# Fitting a helical minibinder to a TauD/TfdA-like protein

Greasy and charged groups lie side by side at this site on a TauD/TfdA-like domain-containing protein from unclassified Betaproteobacteria. A binder must cover exposed leucines and prolines while accommodating arginines and backbone groups that need water or a polar partner.

Target sequence: MLTPKQLVEQQGYAFLPSFFPDLDPTAAASVLGAPEHVEGLRLVHELLPTSMDVTTPNTYSGNFGLDAFPLHTDLAHWARPPRYLMLRCSRGDANTQTQIVDGRLVIEILGTTVLARCLARPRRPLKGALQLLPIWQASIEPNQQFIRWDSVYLKPANESAVAIFRRVDECLSCIQPVAKVLLNKGDTLLLDNWRVLHGRSQVQNSESPRKIHRLYLRCIT

The starting binder has 64 residues and presents two helices joined by a loop: MSDEEDLEVITEEEEKAILRDLVKEAREWGFPEEQIARIVLRGKETIVRVFRENAAALLAEARS

Computed backbone of the complex, before any changes:
Amino acid sequence: MLTPKQLVEQQGYAFLPSFFPDLDPTAAASVLGAPEHVEGLRLVHELLPTSMDVTTPNTYSGNFGLDAFPLHTDLAHWARPPRYLMLRCSRGDANTQTQIVDGRLVIEILGTTVLARCLARPRRPLKGALQLLPIWQASIEPNQQFIRWDSVYLKPANESAVAIFRRVDECLSCIQPVAKVLLNKGDTLLLDNWRVLHGRSQVQNSESPRKIHRLYLRCIT
Amino acid sequence: MSDEEDLEVITEEEEKAILRDLVKEAREWGFPEEQIARIVLRGKETIVRVFRENAAALLAEARS
Repeated sequence: MLTPKQLVEQQGYAFLPSFFPDLDPTAAASVLGAPEHVEGLRLVHELLPTSMDVTTPNTYSGNFGLDAFPLHTDLAHWARPPRYLMLRCSRGDANTQTQIVDGRLVIEILGTTVLARCLARPRRPLKGALQLLPIWQASIEPNQQFIRWDSVYLKPANESAVAIFRRVDECLSCIQPVAKVLLNKGDTLLLDNWRVLHGRSQVQNSESPRKIHRLYLRCIT
Repeated sequence: MSDEEDLEVITEEEEKAILRDLVKEAREWGFPEEQIARIVLRGKETIVRVFRENAAALLAEARS
């Protein structure tokens, strides 16, 4: 039986049905690793189908309302995005999927040579900075490959990047995502945010009960 | 691709264009010149790092 950490290392994510369903979100995250308080964000973020937190970078990377949420990495417009994220179900919706694509498939299809030329910029300055943001890095830390992507909050920073952004979009449209339904209380997804892209299918009913908590982690155990 | 090694790196002309656009955008957002200088320096550092990592990745791929 693979541990959550081993699953994340193997495939980029771990789906944990009914994972300690009575623990609050911070306690559940503490079983999985070390929760990270990202400056300027709440530690625990509540995701509702029709409500958005007006104070956070989730507006930049997130889905507004009921519409489908394109494949992305969280906080892709930050210089150093959080390494892991946990999505944890408080109340589920059987008709709404969390969609996951292993970013290593994008790397395999387009190649490291192509992606290495692709620099992005955030569409708006972040915290008084306007940084160049590579889409791919072989070593954001020693021996640690990294991909970032967000078609809403990133724009191409060089001429080569314009064409590469289109190629990434086309690539993602051809990959069949892994679909997981966060249905029961405690259903938990642990994602490597430097590896996998995630999204959400359309919410069909504005009265959807869906209530998901999100936390970031700096490491997993 | 002719000159495949050159096509795999950010050229000096491309770097200049990137940094020029970065200065222009920073000015449009109203950053003080002191802060623009730091933005440009960080941008140059990022370009150098990307080039170094690209070279390392190409060498690793060629060996596999």

All structures and binding effects here are computed predictions, not laboratory measurements. Each design is compared with the parent sequence, the best so far, and its edits are kept only if it does better. Edited positions always belong to the binder.

## Leucine 7 to glutamate, phenylalanine 31 to isoleucine, isoleucine 47 to glycine

This design is predicted to bind far more weakly, with no reliable placement on the target. Loop residue Phe31 normally covers target Pro125 and Gly128, while Ile47 in helix 2 meets target Leu132. Shrinking both plausibly sacrifices hydrophobic contact; Leu7 has no steady partner to lose.

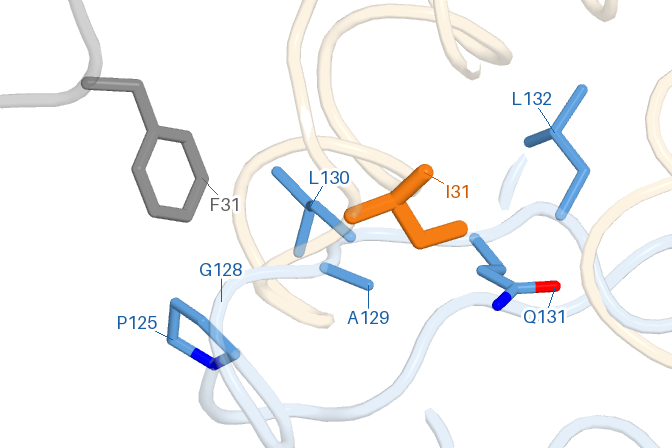
Phenylalanine 31 to isoleucine on the parent's pose, near target Pro125 and Gly128 (old side chain gray, new orange, target blue). In every panel, a dashed line is a polar contact in that particular model; the description keeps to bonds found in a majority of the models.

## Isoleucine 18 to phenylalanine, glutamate 53 to valine, leucine 58 to tyrosine

Predicted affinity falls. In helix 1, Phe18 keeps target Asn158 but trades Leu132 for Leu119 and Ala157, suggesting that the ring fits differently. Tyr58 moves from target Thr113 to Thr112, and position 53 remains peripheral.

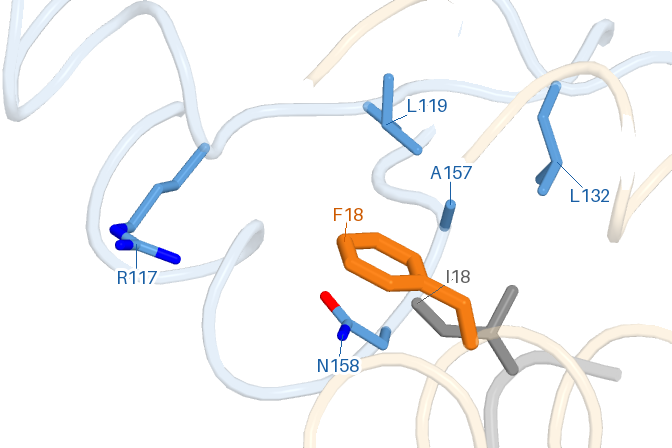
Isoleucine 18 to phenylalanine, with target Leu119, Leu132 and Asn158.

## Leucine 7 to alanine, glutamate 8 to aspartate, isoleucine 47 to tyrosine

Predicted affinity is much lower, and the binder's position becomes uncertain. Of the replaced residues, only Ile47 rests firmly on the target, at Leu132. A bulky phenol may fit poorly there, though its effect is not isolated.

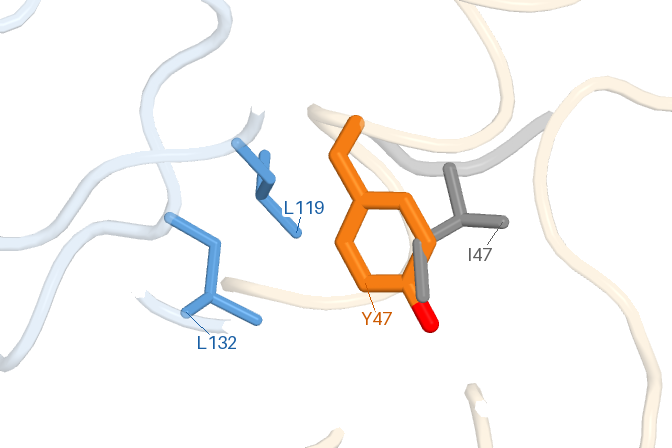
Isoleucine 47 to tyrosine, with target Leu119 and Leu132.

## Isoleucine 18 to leucine, aspartate 21 to histidine, isoleucine 39 to serine

These edits are predicted to be strongly deleterious, leaving no dependable docking. Ser39 removes a greasy helix 2 partner for target Leu130, and Leu18 alters the branching beside target Leu132. Either could matter; Asp21 only grazes target Arg121.

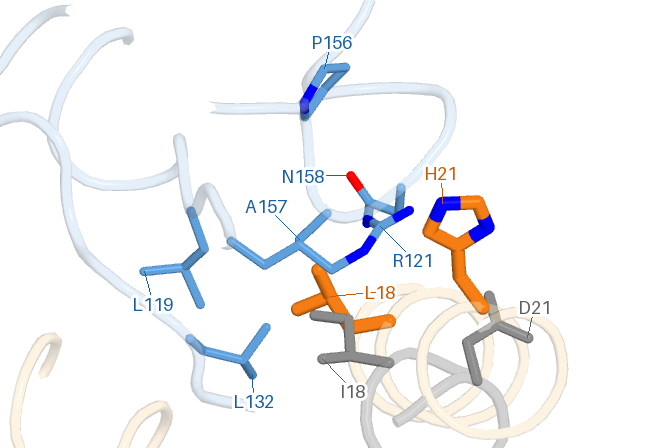
Isoleucine 18 to leucine and aspartate 21 to histidine, with target Arg121, Leu132 and Asn158.

## Valine 9 to isoleucine, isoleucine 39 to asparagine, leucine 58 to glutamate

The design is predicted to bind more weakly. Position 9 loses its backbone hydrogen bond to target Arg117. Polar Asn39 and Glu58 merely brush target Leu130 and Thr113, respectively, where their hydrophobic predecessors sat snugly. New contacts elsewhere apparently fail to compensate.

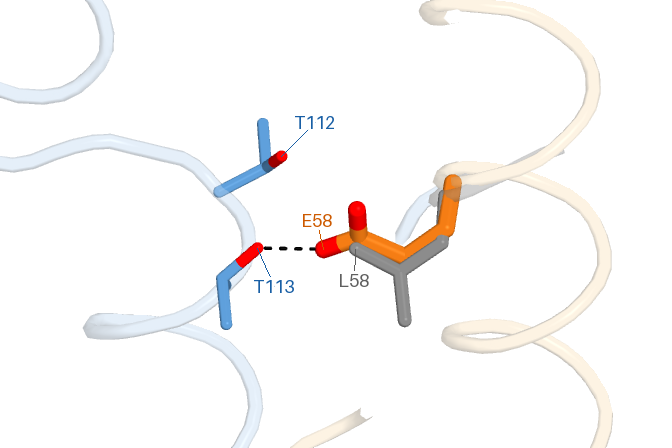
Leucine 58 to glutamate, with target Thr112 and Thr113.

## Aspartate 21 to glutamate, glutamate 25 to glutamine, valine 50 to alanine

Predicted affinity drops sharply, and no convincing complex emerges. In helix 1, Glu25 forms salt bridges with target Arg121 and Lys155, which neutral glutamine cannot reproduce. Alanine also offers less surface than Val50 for covering target Pro134, so both losses may contribute.

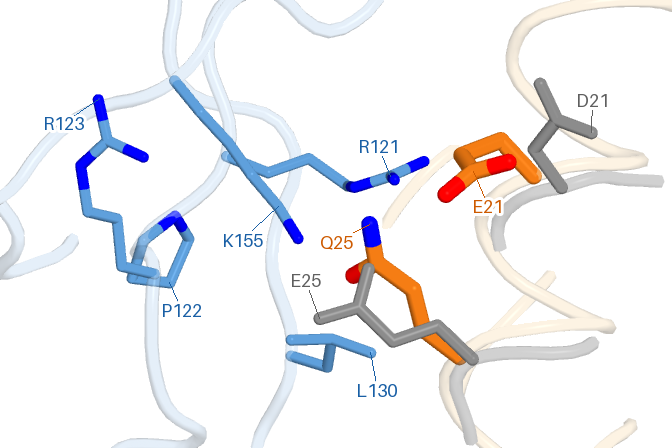
Glutamate 25 to glutamine and aspartate 21 to glutamate on the parent's pose, with target Arg121 and Lys155.

## Leucine 7 to asparagine, glutamate 14 to valine, isoleucine 47 to methionine

This combination is predicted to impair binding severely, and its docking is unresolved. Valine cannot make Glu14's salt bridge to target Arg117 or its hydrogen bond to target Asn158. Flexible methionine may also fit target Leu132 less well than Ile47. The effects cannot be separated here.

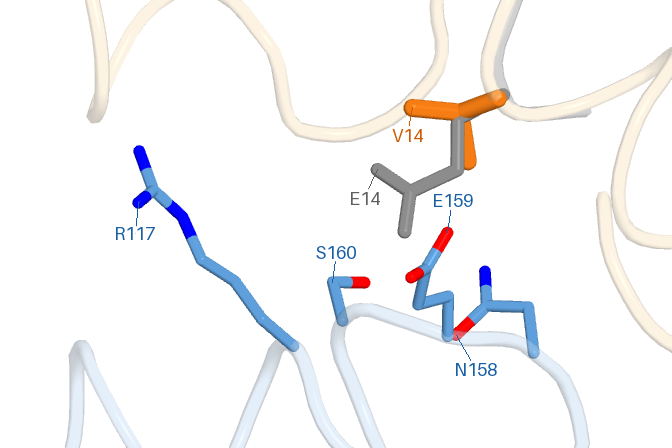
Glutamate 14 to valine, with target Arg117 and Asn158.

## Lysine 24 to glutamate, isoleucine 36 to valine, arginine 42 to glutamate

Predicted affinity rises, and this becomes the parent sequence. The contacts do not explain why: no new side chain engages the target steadily, position 42 leaves the fringe of target Ala129, and Glu14 loses its hydrogen bond to target Asn158. Added negative charge might suit this arginine-rich surface.

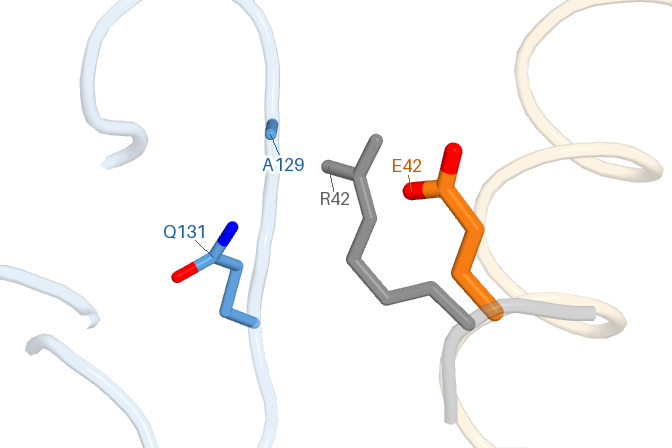
Arginine 42 to glutamate, with target Ala129 and Gln131.

## Aspartate 21 to tryptophan, glutamine 35 to leucine, isoleucine 47 to tyrosine

Binding is predicted to be far weaker, without a trustworthy pose. Leucine cannot supply the hydrogen bond from Gln35 in helix 2 to the backbone of target Gly128. Large rings near target Arg121 and Leu132 may add crowding.

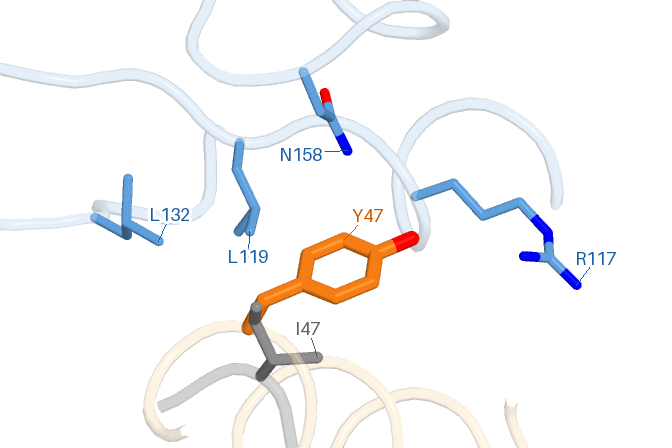
Isoleucine 47 to tyrosine, with target Leu119 and Leu132.

## Phenylalanine 31 to isoleucine, threonine 46 to tyrosine, asparagine 54 to isoleucine

Predicted affinity falls steeply, and the binder shifts. Tyr46 adds contacts, including a hydrogen bond to target Leu132's backbone. However, Ile31 loses target Pro125, Gly128 and Leu130, and Ile54 lacks asparagine's bond to target Ala138's backbone. Gln35 also releases target Gly128. Local gains appear to come at the wider fit's expense.

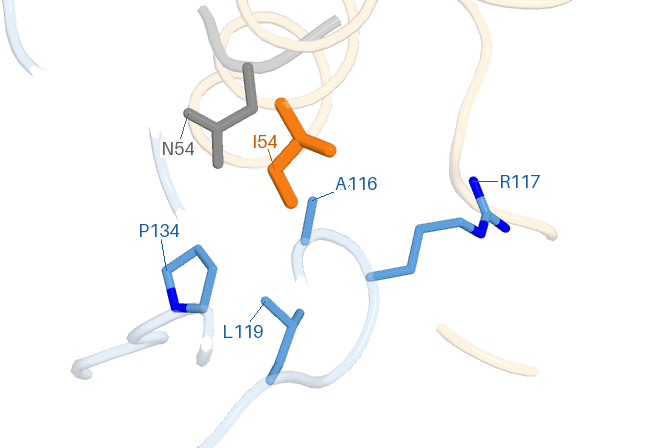
Asparagine 54 to isoleucine, with the old binder laid onto the new pose near target Ala116 and Pro134.

## Glutamate 14 to aspartate, leucine 22 to valine, leucine 58 to isoleucine

The design is predicted to bind more weakly. Shorter Asp14 loses the salt bridge to target Arg117, and Val22 leaves target Leu130 for Arg121. Ile58 keeps target Thr112 but exchanges Thr113 for Trp136. Even conservative edits change reach and shape.

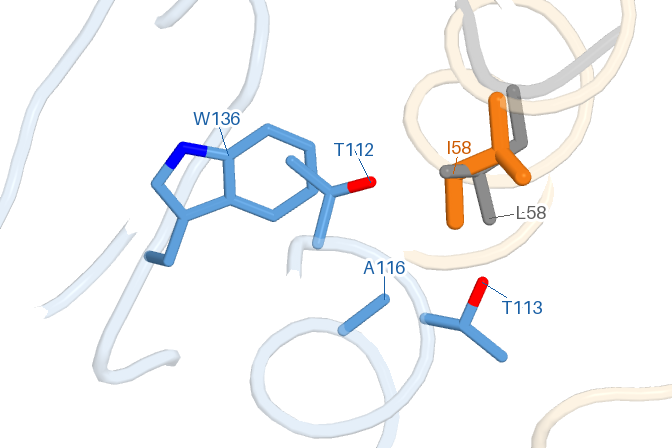
Leucine 58 to isoleucine, with target Thr112, Thr113 and Trp136.

## Glutamate 8 to glutamine, glutamate 14 to glycine, isoleucine 18 to valine

Predicted affinity is much higher, making this the new parent sequence. Gln8 and Gly14 give up target Thr113 and Arg117, respectively, while Val18 retains target Leu132 and Asn158. In helix 2, Glu53 gains a hydrogen bond to target Gln137, and Asn54 to target Ala116's backbone.

Trimming helix 1 may let helix 2 settle better. Glu14's salt bridge is evidently dispensable here, so its loss alone is a doubtful explanation for the valine and aspartate results.

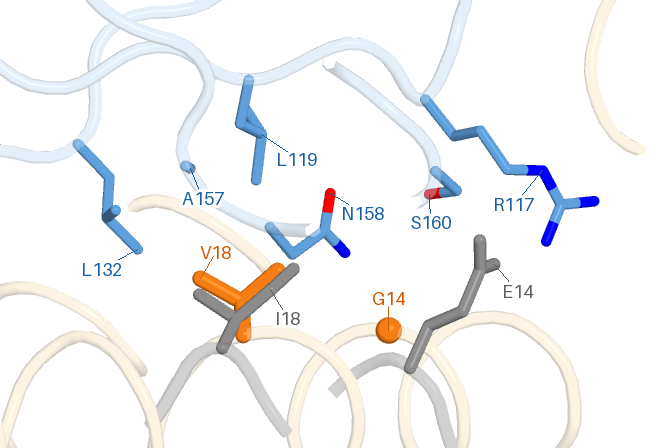
Isoleucine 18 to valine and glutamate 14 to glycine, with target Arg117, Leu132 and Asn158.

## Glycine 14 to glutamate, valine 18 to isoleucine, alanine 55 to glycine

Predicted affinity is lower. Restored Glu14 only skims target Ser160, and Ile18 keeps valine's partners. In helix 2, Ala57 loses target Thr112 and Trp136, and Leu58 loses target Arg117. This supports small residues at 14 and 18, although Gly55, with no steady target contact, could itself loosen the helix.

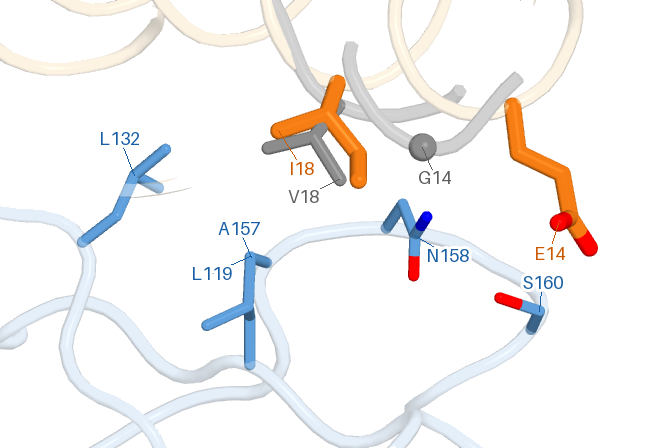
Valine 18 to isoleucine and glycine 14 to glutamate, with target Leu132, Asn158 and Ser160.

## Valine 18 to tryptophan, phenylalanine 51 to aspartate, glutamate 61 to histidine

These edits are predicted to impair binding greatly, with no clear bound arrangement. Tryptophan may overfill the space by target Leu132 and Asn158. Target Arg117 also stands to lose Phe51's ring and Glu61's salt bridge, both from helix 2.

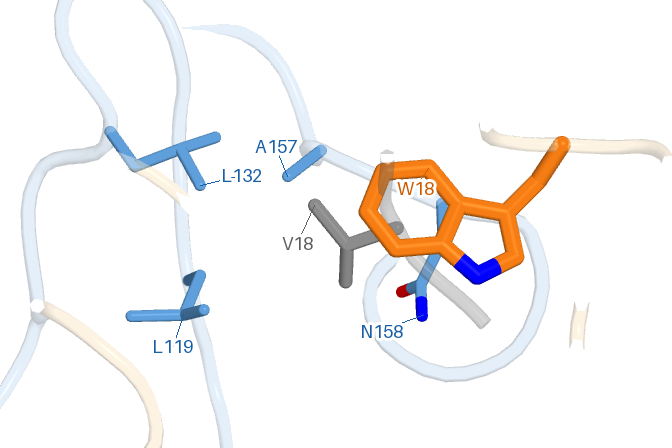
Valine 18 to tryptophan on the parent's pose, with target Leu132 and Asn158.

## Alanine 17 to tryptophan, leucine 19 to glycine, alanine 26 to glycine

Predicted affinity plunges, and the binder cannot be placed reliably. The old contacts explain little, since only Ala26 even grazes the target, at Leu130. Two added glycines may destabilize helix 1, and Trp17 may obstruct its approach.

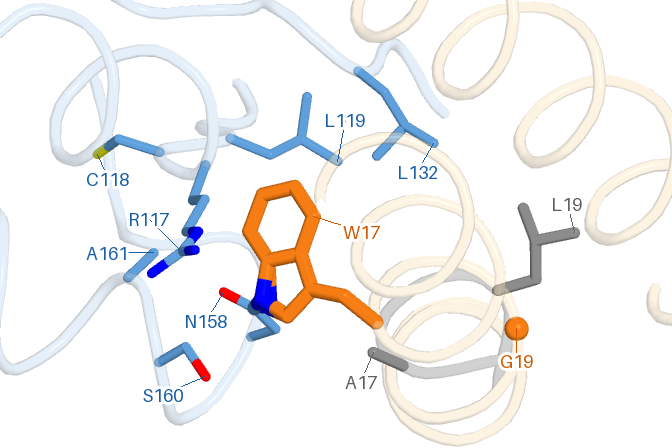
Alanine 17 to tryptophan and leucine 19 to glycine, with target Arg117, Leu119 and Asn158.

## Valine 18 to leucine, alanine 26 to methionine, glutamate 61 to leucine

The result is predicted to be strongly deleterious, again with uncertain docking. Leu61 cannot pair with target Arg117's charge, while Leu18 and Met26 add bulk near target Leu132 and Leu130, respectively. Any of them could be responsible.

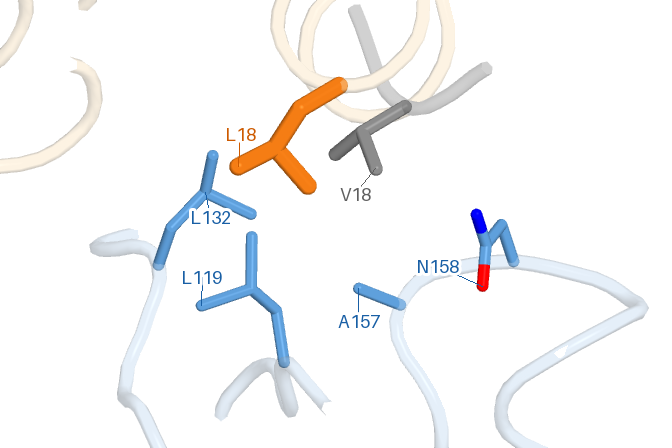
Valine 18 to leucine on the parent's pose, with target Leu132 and Asn158.

## What the target asks of a binder

The best design carries Gln8, Gly14, Val18, Glu24, Val36 and Glu42, and is predicted to bind far more tightly than the start, with a confidently modelled interface: MSDEEDLQVITEEGEKAVLRDLVEEAREWGFPEEQVARIVLEGKETIVRVFRENAAALLAEARS

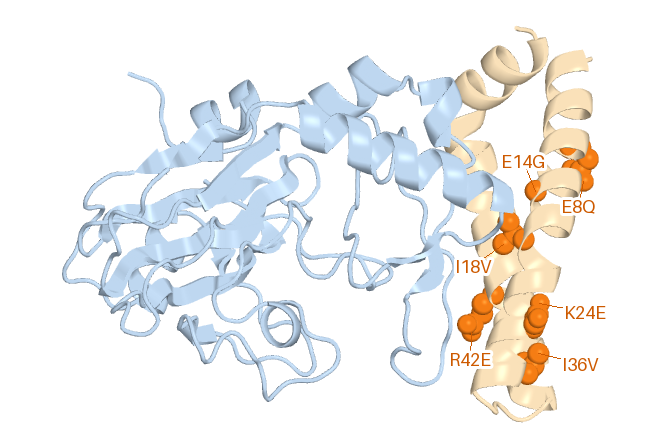
The final complex, target pale blue and binder pale orange, with changed side chains as orange spheres.

The predictions favor a closely fitted hydrophobic center: binder Val18, Leu22, Thr46 and Ile47 around target Leu132, and Val50 on target Pro134. The binder's aromatic Trp29 and Phe31 cover target Pro125.

Around that center, they favor acids at binder position 25, facing target Arg121 and Lys155, and at 61, facing target Arg117, which Phe51 and Leu58 also contact. The amides of binder Gln35 and Asn54 suit the exposed target backbone at Gly128 and at Ala116, Trp136 and Ala138, respectively, while Glu53 bonds to target Gln137.

They favor small residues at 14 and 18, and disfavor bulk at 18, replacing Ile47 or Phe31, polar residues at 39, and removing those acids or amides. Because every design combines edits, these preferences remain inferences about individual positions.